A tryptophan on a helix is the landmark of this site. It belongs to the large ribosomal subunit protein uL22 from Pyrobaculum islandicum, a protein that binds ribosomal RNA, and it has basic side chains and a proline-rich loop for neighbours.

Target, uL22: MPQHQNYSLSEEDVIQLVFRKYGVKITSEQIVRAYAPEQKMSWKKSVEVARFIKGMTLRQAKSWLEDVVKMKRPIPIKTFKKKQAHHAVPWSGWPVAKWPVKVAKRFLDLLENLENNAKFRGLDVERVVIVHAAAHKGYRIPNIMPRAFGRATRFDEQTVNVEVIAAELPKEVVPKRYKLNLVKR

Starting binder, a minibinder of 66 residues: QSPEEFLNEVFQIQVSNVRDEFEEFVAENPDLSEEEIERERREMEEEIEWYRRWFERLAEEMRRRQ

Predicted structure:
């Protein structure tokens, strides 16, 4: 049982989360997880990617991240934090587009592991939805960048622990979409 | 599936996530006043508008690239 104790949510927590968000009762057999400890990558970018893929099917997340790796699609990275709960911040401009290629590659590896776990359990991969994704700061690795062009830079590597939890949902319960049209013809 | 249809689906997923975060925040803080809840609702709506504009500009950029 040690493997499941390393995740932030128990199976019952996931079942309750799915019921609360999607209105369906799943069993533990419909849950799959993957975990990647101590990844040498940016924590801030990892948090944004994790938040972005949450709610996507496994196929959607992989497709988007593959395009990020090819620099064909960016990730929405907000340059301003939300104000505290008691203040509003108006948005007025085009946010900077980002291509966190290194992070996207690591998430793709993790999603491949997740897919393999889903297949092993006999789940319908097309109905596997990412219900939880999180990136936590891991331990820092001291590093000294080799000198290039007469420059010497201290460069500590941030490590990140990443978890993804997904569930096989009924096809009738594909995540609800609000009727806000993005693109008009 | 067209590229614009996929963008719209991903946009809708972000909207759903933002609304879920608001609902979870209110549920986890039962002592919030009506004024505090309405302020959080306005912030949620502003974040949804931010995503809408972000995805609209992405769609425009993709059309320019043809």
């Amino acid at each position: 049982m040690p493997q499941h104790q390393n995740y932030s949510l128990s199976e019952e927590d996931v079942i309750q989360l799915v019921f609360r968000k999607y209105g369906v009762k799943i069993t533990s057999e419909q849950i799959v997880r993957a975990y990647a400890p101590e990844q040498k990558m940016s924590w801030k970018k990892s948090v944004e990617v994790a938040r972005f893929i949450k709610g996507m099917t496994l196929r959607q997340a992989k497709s988007w991240l593959e395009d990020v790796v090819k620099m064909k699609r960016p990730i929405p990275i907000k340059t301003f934090k939300k104000k505290q709960a008691h203040h509003a911040v108006p948005w007025s401009g085009w946010p900077v587009a980002k291509w966190p290629v290194k992070v996207a590659k690591r998430f793709l590896d993790l999603l491949e592991n997740l897919e393999n776990n889903a297949k092993f359990r006999g789940l319908d991969v097309e109905r596997v939805v990412i219900v939880h994704a999180a990136a936590h700061k891991g331990y820092r690795i001291p590093n000294i960048m080799p000198r290039a062009f007469g420059r010497a830079t201290r460069f500590d590597e941030q490590t990140v622990n990443v978890e993804v939890i997904a569930a096989e949902l009924p096809k009738e319960v594909v995540p609800k979409r609000y009727k806000l049209n993005l693109v008009k013809r | 599936q067209s590229p614009e249809e996929f963008l719209n689906e991903v946009f809708q997923i972000q909207v759903s996530n933002v609304r879920d975060e608001f609902e979870e925040f209110v549920a986890e803080n039962p002592d919030l006043s009506e004024e505090e809840i309405e302020r959080e609702r306005r912030e949620m709506e502003e974040e949804i508008e931010w995503y809408r504009r972000w995805f609209e500009r992405l769609a425009e950029e993709m059309r320019r690239r043809q």

That tryptophan is W64 of the target. Around it lie F52 and M56, the basic residues K21, R51, K72, R73 and K78, and the loop from P74 to P76, with W94 close by. The binder met this surface with two helices. From helix 1, F6, L7 and V10 packed on W64, while Q14 and N17 hydrogen-bonded to the target's backbone. From helix 2, W50, W54, F55 and L58 covered the proline loop and the two tryptophans.

Structures and outcomes here were computed, not measured: every effect reported rests on how a structure prediction model scored the interface. Each variant was compared with the current lead, and its changes were kept only if it did better.

The first variant made three changes: Q to M at position 14, E to Q at position 46 and L to M at position 58. Q14 had hydrogen-bonded to the backbone of the target's F52 and packed against that residue, E46 had only grazed V89, and L58 had packed on W64, P74 and W94. Once these changes were introduced, the predicted interaction between binder and target weakened greatly. M14 still packed on F52 but without the hydrogen bond, Q46 held nothing steadily, and M58 rested on R73 and P74. E21 gained a salt bridge with K54. Methionine cannot replace glutamine's side-chain hydrogen bond, which may have contributed, but the three changes cannot be separated.

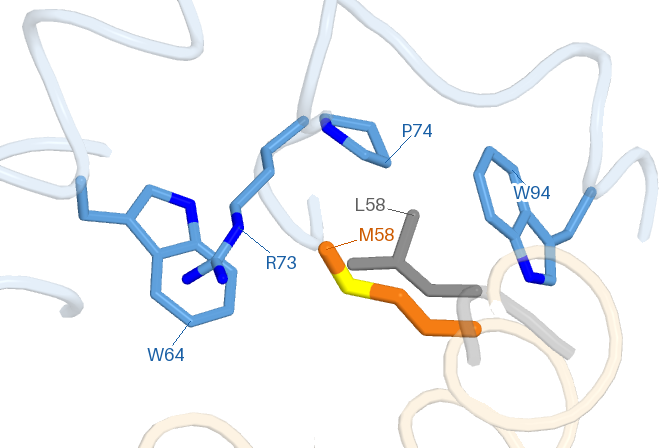
L58M, with the old side chain in gray, the new one in orange and target residues W64, R73, P74 and W94 in blue. Only one of the repeated predictions is pictured each time, with dashes for its possible hydrogen bonds; the description keeps to bonds found in a majority of the models.

The next variant changed F to V at position 6, I to Y at position 13 and W to Y at position 54. F6 had packed on Q60, S63, W64 and R73 of the target, I13 on G55 and M56, and W54 on P74, I75, P76 and P95. Carrying these changes, the binder was predicted to attach far less firmly. The model no longer placed it with confidence, so no new contacts can be read. Valine offers less surface than phenylalanine, a possible factor among the three.

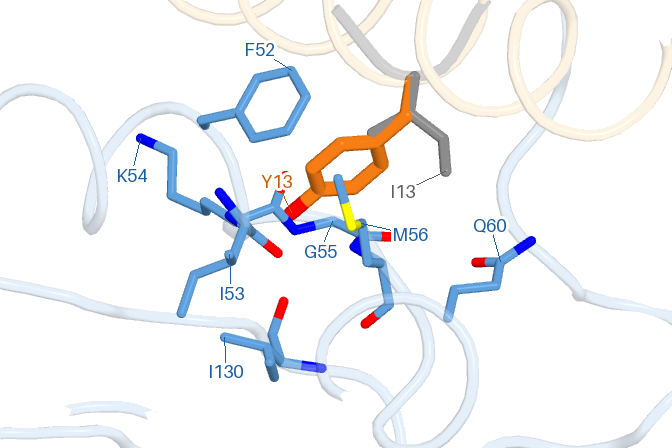
I13Y laid onto the earlier design's pose, near target residues F52, I53, K54, G55, M56, Q60 and I130.

A single change followed, E to A at position 46, on the outer part of helix 2, where the glutamate had just brushed V89. Introduced into this binder, it impaired predicted binding to the target. A46 touched nothing steadily. Elsewhere F11 lost L182 and D20 lost K21, while E9 gained K176 and I13 gained P175. These mixed shifts do not clearly explain the drop.

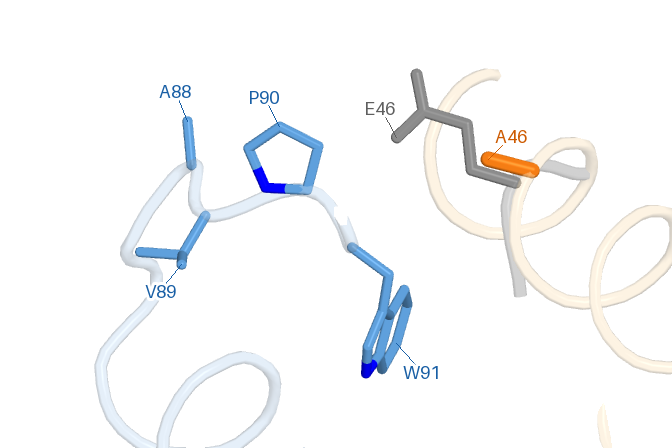
E46A near target residues A88, V89, P90 and W91.

Another variant combined P to Y at position 3, D to E at position 20 and W to F at position 54. P3 had made no steady contact, D20 had packed on K21, and W54 had covered P74, I75, P76 and P95. Relative to the current lead, the binder was impaired in its predicted binding. Y3 now packed on R73, E20 formed a salt bridge with K21, and N17 hydrogen-bonded to K21, but F54 reached only P74, P76 and W94. Phenylalanine is smaller than tryptophan, so lost cover on the loop may have outweighed the gains.

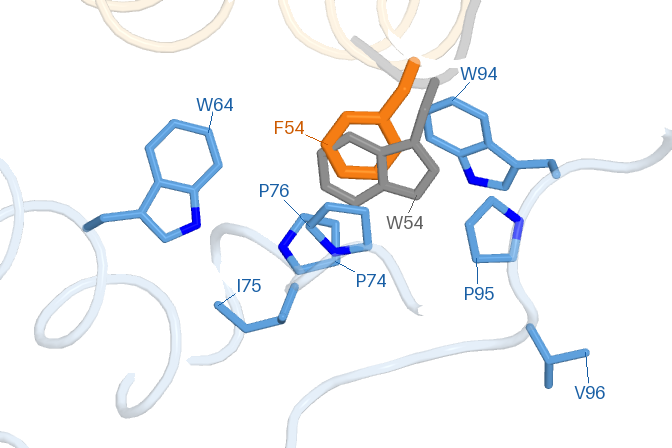
W54F near target residues W64, P74, I75, P76, W94, P95 and V96.

Then came Q to M at position 14, E to F at position 56 and L to H at position 58. Q14 and L58 had the roles already described, and E56 had only skimmed L182. With these changes in the binder, predicted affinity for the target fell sharply. The pose shifted. M14 packed on R51 and F52, F56 still only skimmed L182, and H58 packed on A97 instead of the tryptophans and P74. N17 bonded to the backbone of R51, E21 paired with K54 and E47 packed on W91, while E9 lost its hydrogen bond to Q60. Histidine is more polar than leucine and probably suited the greasy patch less well, though it was not tested alone.

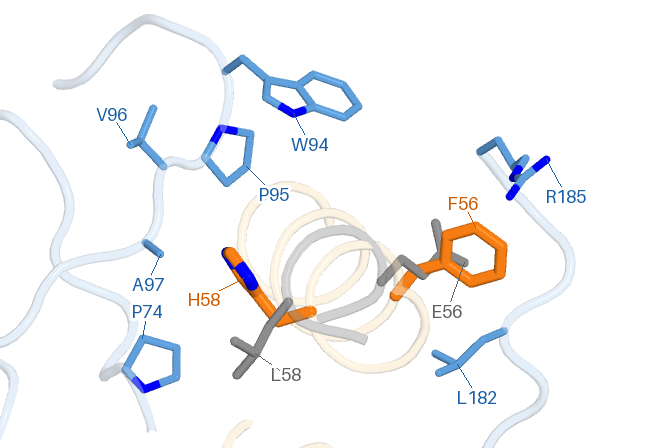
L58H and E56F near target residues P74, W94, P95, V96, A97, L182 and R185.

F to V at position 55 was tried by itself. This helix 2 phenylalanine had packed on F52, W64 and L182. Predicted binding affinity following the change turned out lower. V55 kept no steady contact and the pose shifted: W54 moved onto F52 and off I75, E47 packed on W91, and N17 bonded to the backbone of R51. The smaller, non-aromatic side chain probably could not fill the space between the target's aromatic residues.

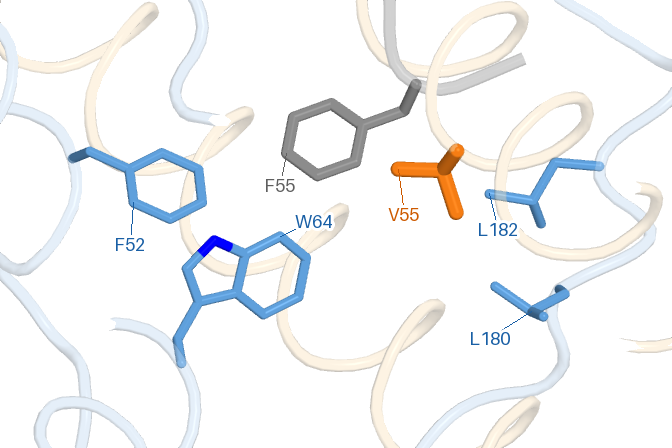
F55V near target residues F52, W64, L180 and L182.

R to Y at position 57 altered a residue that had packed on W94. Once it was introduced, the predicted interaction with the target persisted essentially unaltered, and the lead stood. Y57 packed on W94 as well. Both arginine and tyrosine can lie against an aromatic ring, which may be why the exchange cost nothing.

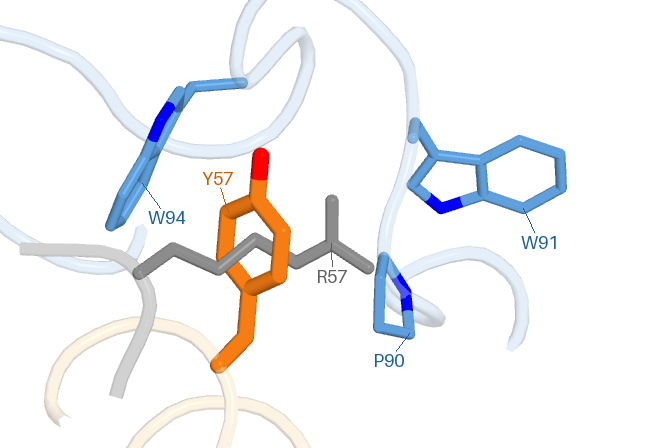
R57Y near target residues P90, W91 and W94.

The following variant carried Q to F at position 14, W to V at position 50 and E to W at position 56. Q14 had held F52, W50 had packed on P76, I77 and K78, and E56 had skimmed L182. So changed, the binder was predicted to attach far less firmly. No trustworthy placement emerged, leaving no contacts to compare. Phenylalanine cannot make glutamine's side-chain hydrogen bond, and valine has much less surface than tryptophan; either could have mattered.

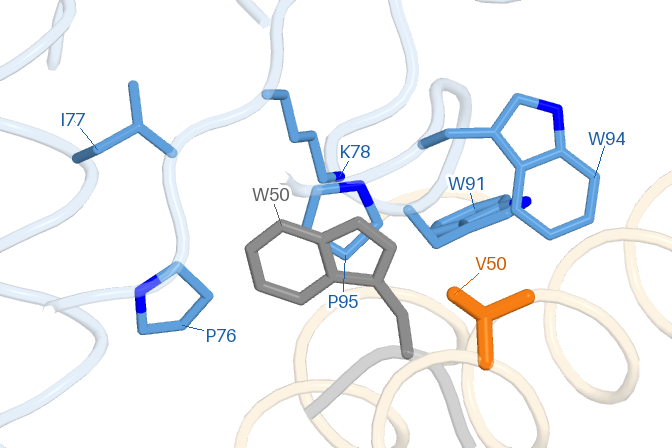
W50V near target residues P76, I77, K78, W91, W94 and P95.

N to R at position 17 replaced a helix 1 side chain that had hydrogen-bonded to the backbone of K54. Introduced into this binder, the change severely impaired predicted binding to the target. The model lost confidence in where the binder sat. A long, positive side chain near K21, R51 and K54 would be expected to meet both crowding and charge repulsion.

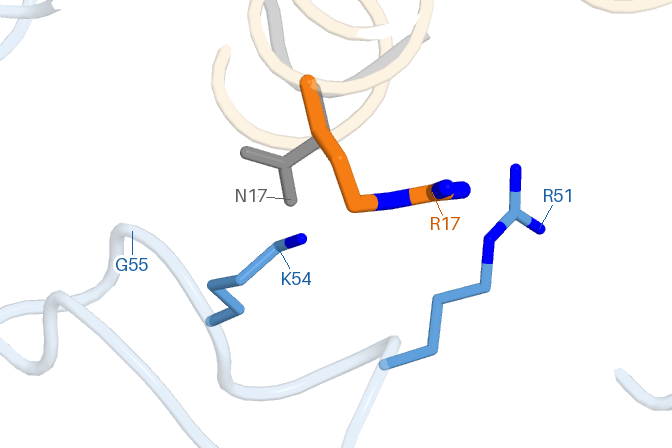
N17R laid onto the earlier design's pose, near target residues R51, K54 and G55.

R to L at position 39 fell early in helix 2, where the arginine had touched nothing steadily. Carrying it, the binder was, relative to the current lead, badly impaired in predicted binding. L39 made no steady contact either, but the pose shifted and F55 came off F52. Why a residue away from the interface should matter so much is not clear from the contacts.

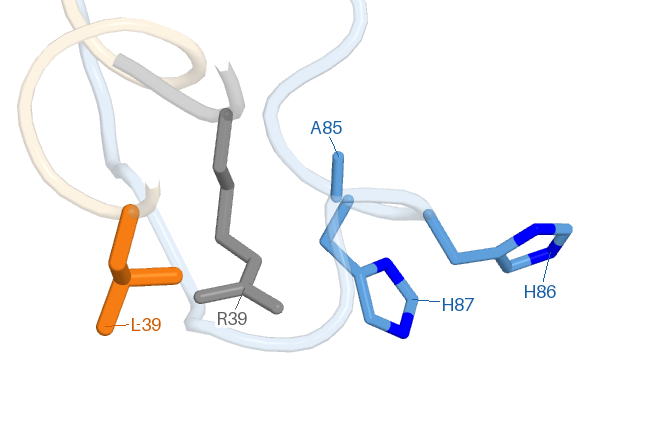
R39L near target residues A85, H86 and H87.

L to V at position 58 was tested alone, against the same W64, P74 and W94. With this change in the binder, predicted affinity for the target held about level, and the lead was kept. V58 still packed on P74 and W94, though not on W64, and N8 picked up a hydrogen bond to the backbone of Y178. Valine is smaller but still nonpolar, which probably preserved enough of the contact.

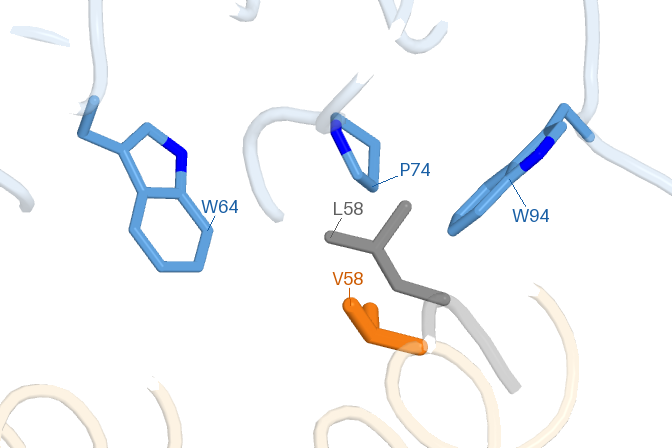
L58V near target residues W64, P74 and W94.

Three changes came together next: P to D at position 3, N to D at position 8 and R to E at position 53. P3 and R53 had made no steady contact, while N8 had packed on L182 and hydrogen-bonded to its backbone. Predicted binding affinity following these changes turned out higher, and the variant became the current lead. The pose shifted. D3 grazed R73, D8 and E53 touched nothing steadily, and F11 left L182, while E9 packed on P175 and K176 and bonded to the backbone of K176. All three changes made the binder more negative, which plausibly suited a basic site, but the gain cannot be assigned to any one of them.

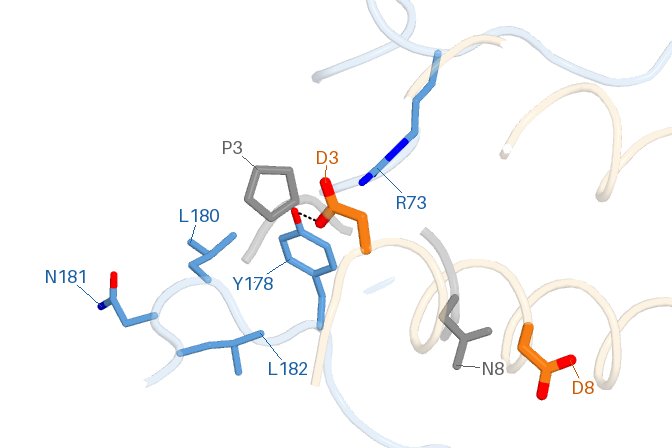
N8D and P3D near target residues R73, Y178, L180, N181 and L182.

On that new lead, L to N at position 7 replaced a leucine that had packed on W64. Once it was introduced, the predicted interaction between binder and target strengthened, and N7 was carried forward. N7 hydrogen-bonded to R73. Next to it, D3 formed a salt bridge with K72 and a backbone hydrogen bond to R73, and F6 packed on S63. E9 gave up P175 and the backbone of K176, and Y51 gave up P76. Asparagine can hydrogen-bond to arginine where leucine cannot, a likely part of the gain.

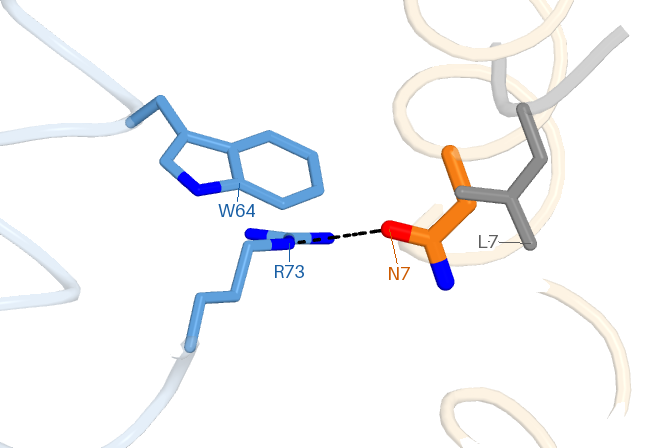
L7N near target residues W64 and R73.

The next variant brought E to P at position 24, Y to F at position 51 and L to A at position 58. In the current lead E24 had grazed R20, Y51 had packed on K78, and L58 had covered W64, P74 and W94. Carrying these changes, the binder was predicted to attach less firmly. P24 packed on R20, F51 on P76 and A58 on P74 and W94. N7 gained W64, W50 gained H86 and R57 gained W91, but D3 lost its backbone bond to R73, W50 lost V96, and W54 lost its bond to the backbone of V96. Proline fits poorly within a helix, so P24 may have contributed, though the variant does not isolate it.

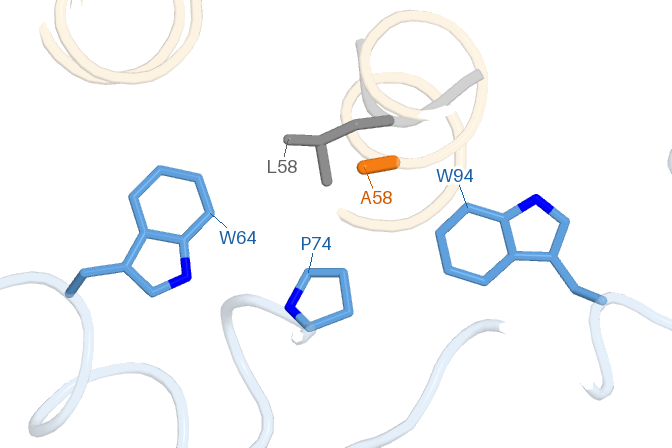
L58A near target residues W64, P74 and W94.

E to Q at position 53 revisited one of the acids brought in earlier, which had no steady contact. Introduced into this binder, it had practically no effect on predicted binding to the target, and E53 stayed. Q53 also touched nothing steadily, so the charge here probably matters little.

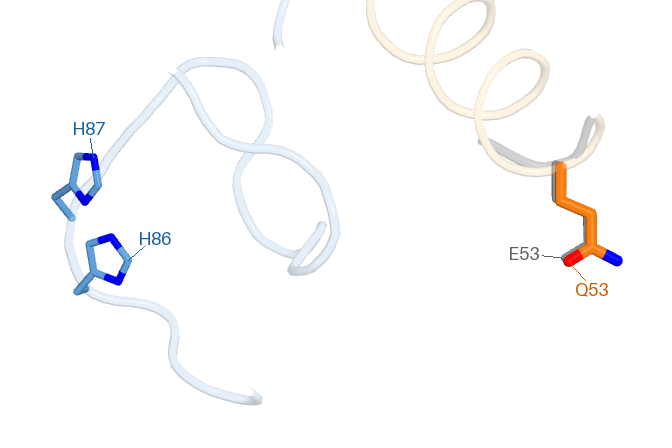
E53Q near target residues H86 and H87.

F to Y at position 55 returned to the phenylalanine packed on F52 and W64. Carrying it, the binder was, relative to the current lead, severely impaired in predicted binding, with no dependable pose. The added hydroxyl is polar and was probably unwelcome between two aromatic residues.

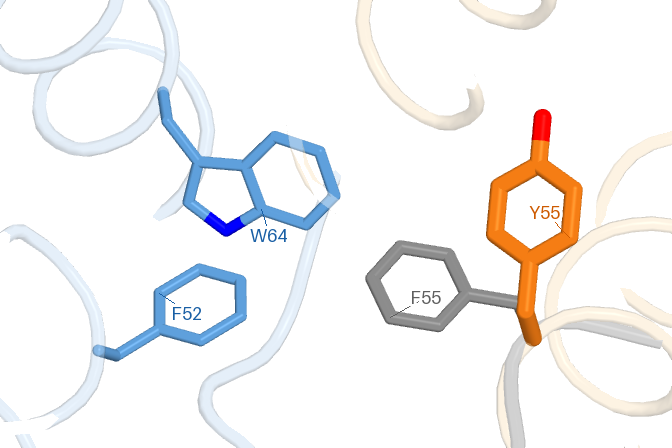
F55Y laid onto the earlier design's pose, near target residues F52 and W64.

Another set joined D to W at position 3, R to Y at position 57 and M to D at position 62. D3 had formed salt bridges with K72 and R73 and a backbone bond to R73, R57 had packed on W94, and M62 had packed on K72 and R73. With these changes in the binder, predicted affinity for the target fell. W3 packed on D67, K72 and R73 and kept the backbone bond, Y57 moved to V96, and D62 held nothing steadily. N7 gained W64 and E53 gained W91, but W50 and W54 both lost V96. Tryptophan has no charge with which to replace D3's salt bridges, a probable cost within the group.

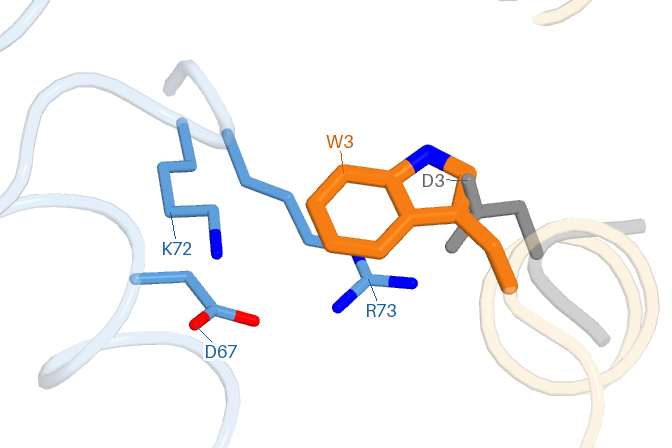
D3W near target residues D67, K72 and R73.

F to Y at position 6 altered the helix 1 phenylalanine that had packed on Q60, S63, W64 and R73. Predicted binding affinity following the change turned out lower, so F6 remained. Y6 hydrogen-bonded to the backbone of Q60 and W64 and still packed on Q60, W64 and R73, and Y51 regained P76. Against that, D3 lost its backbone bond to R73, and W50 and W54 lost their contacts with V96. The new hydrogen bonds apparently did not repay those losses.

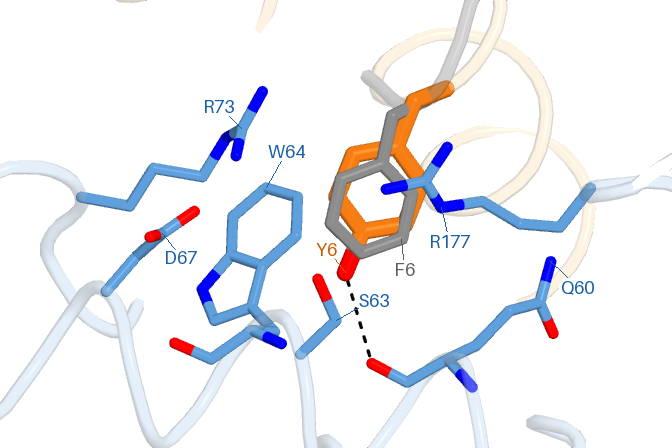
F6Y near target residues Q60, S63, W64, D67, R73 and R177.

The best design overall was therefore the lead carrying D3, N7, D8 and E53, predicted to bind far better than the starting binder. Whether it binds in reality is unknown.

Best design: QSDEEFNDEVFQIQVSNVRDEFEEFVAENPDLSEEEIERERREMEEEIEWYREWFERLAEEMRRRQ

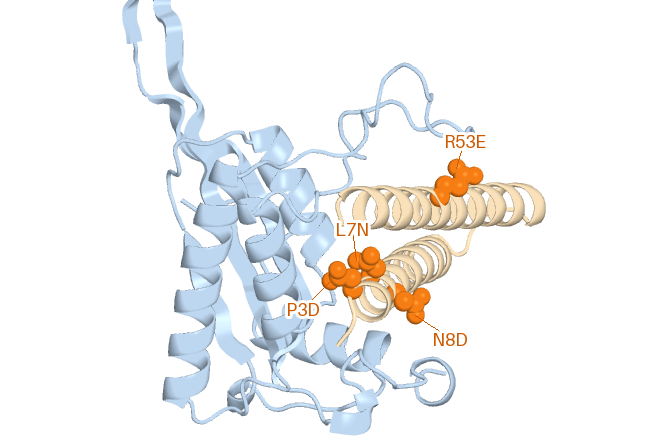
The whole complex, with the target in pale blue, the binder in pale orange and the side chains that differ from the start as orange spheres.

What the predictions favored was an aromatic core with polar and acidic residues around it. Position 55 needed phenylalanine: valine and tyrosine each failed alone against F52 and W64. Position 6 also favored phenylalanine over tyrosine, and valine there fell only in company. Tryptophan looked best at positions 50 and 54, over the proline loop, although its replacements were never isolated. Position 58 accepted leucine or valine; methionine, histidine and alanine appeared only in groups that lost.

Near K72 and R73, asparagine at position 7 was favored on its own evidence, and aspartate at position 3 on evidence shared with other changes. Acids at positions 9, 20 and 47 also faced lysines in the best design. Position 17 favored a small hydrogen-bonding asparagine and strongly disfavored arginine. Glutamine at position 14 seemed worth keeping for its bond to the backbone of F52, though methionine and phenylalanine were tried there only alongside other changes. Positions 53 and 57 were tolerant of the single swaps tested. The predictions advised against adding positive charge beside K21, R51 and K54, trimming or adding polarity to the buried aromatics, and assuming that residues with little contact are free to change: E46 and R39 both proved costly to replace, for reasons the contacts leave open.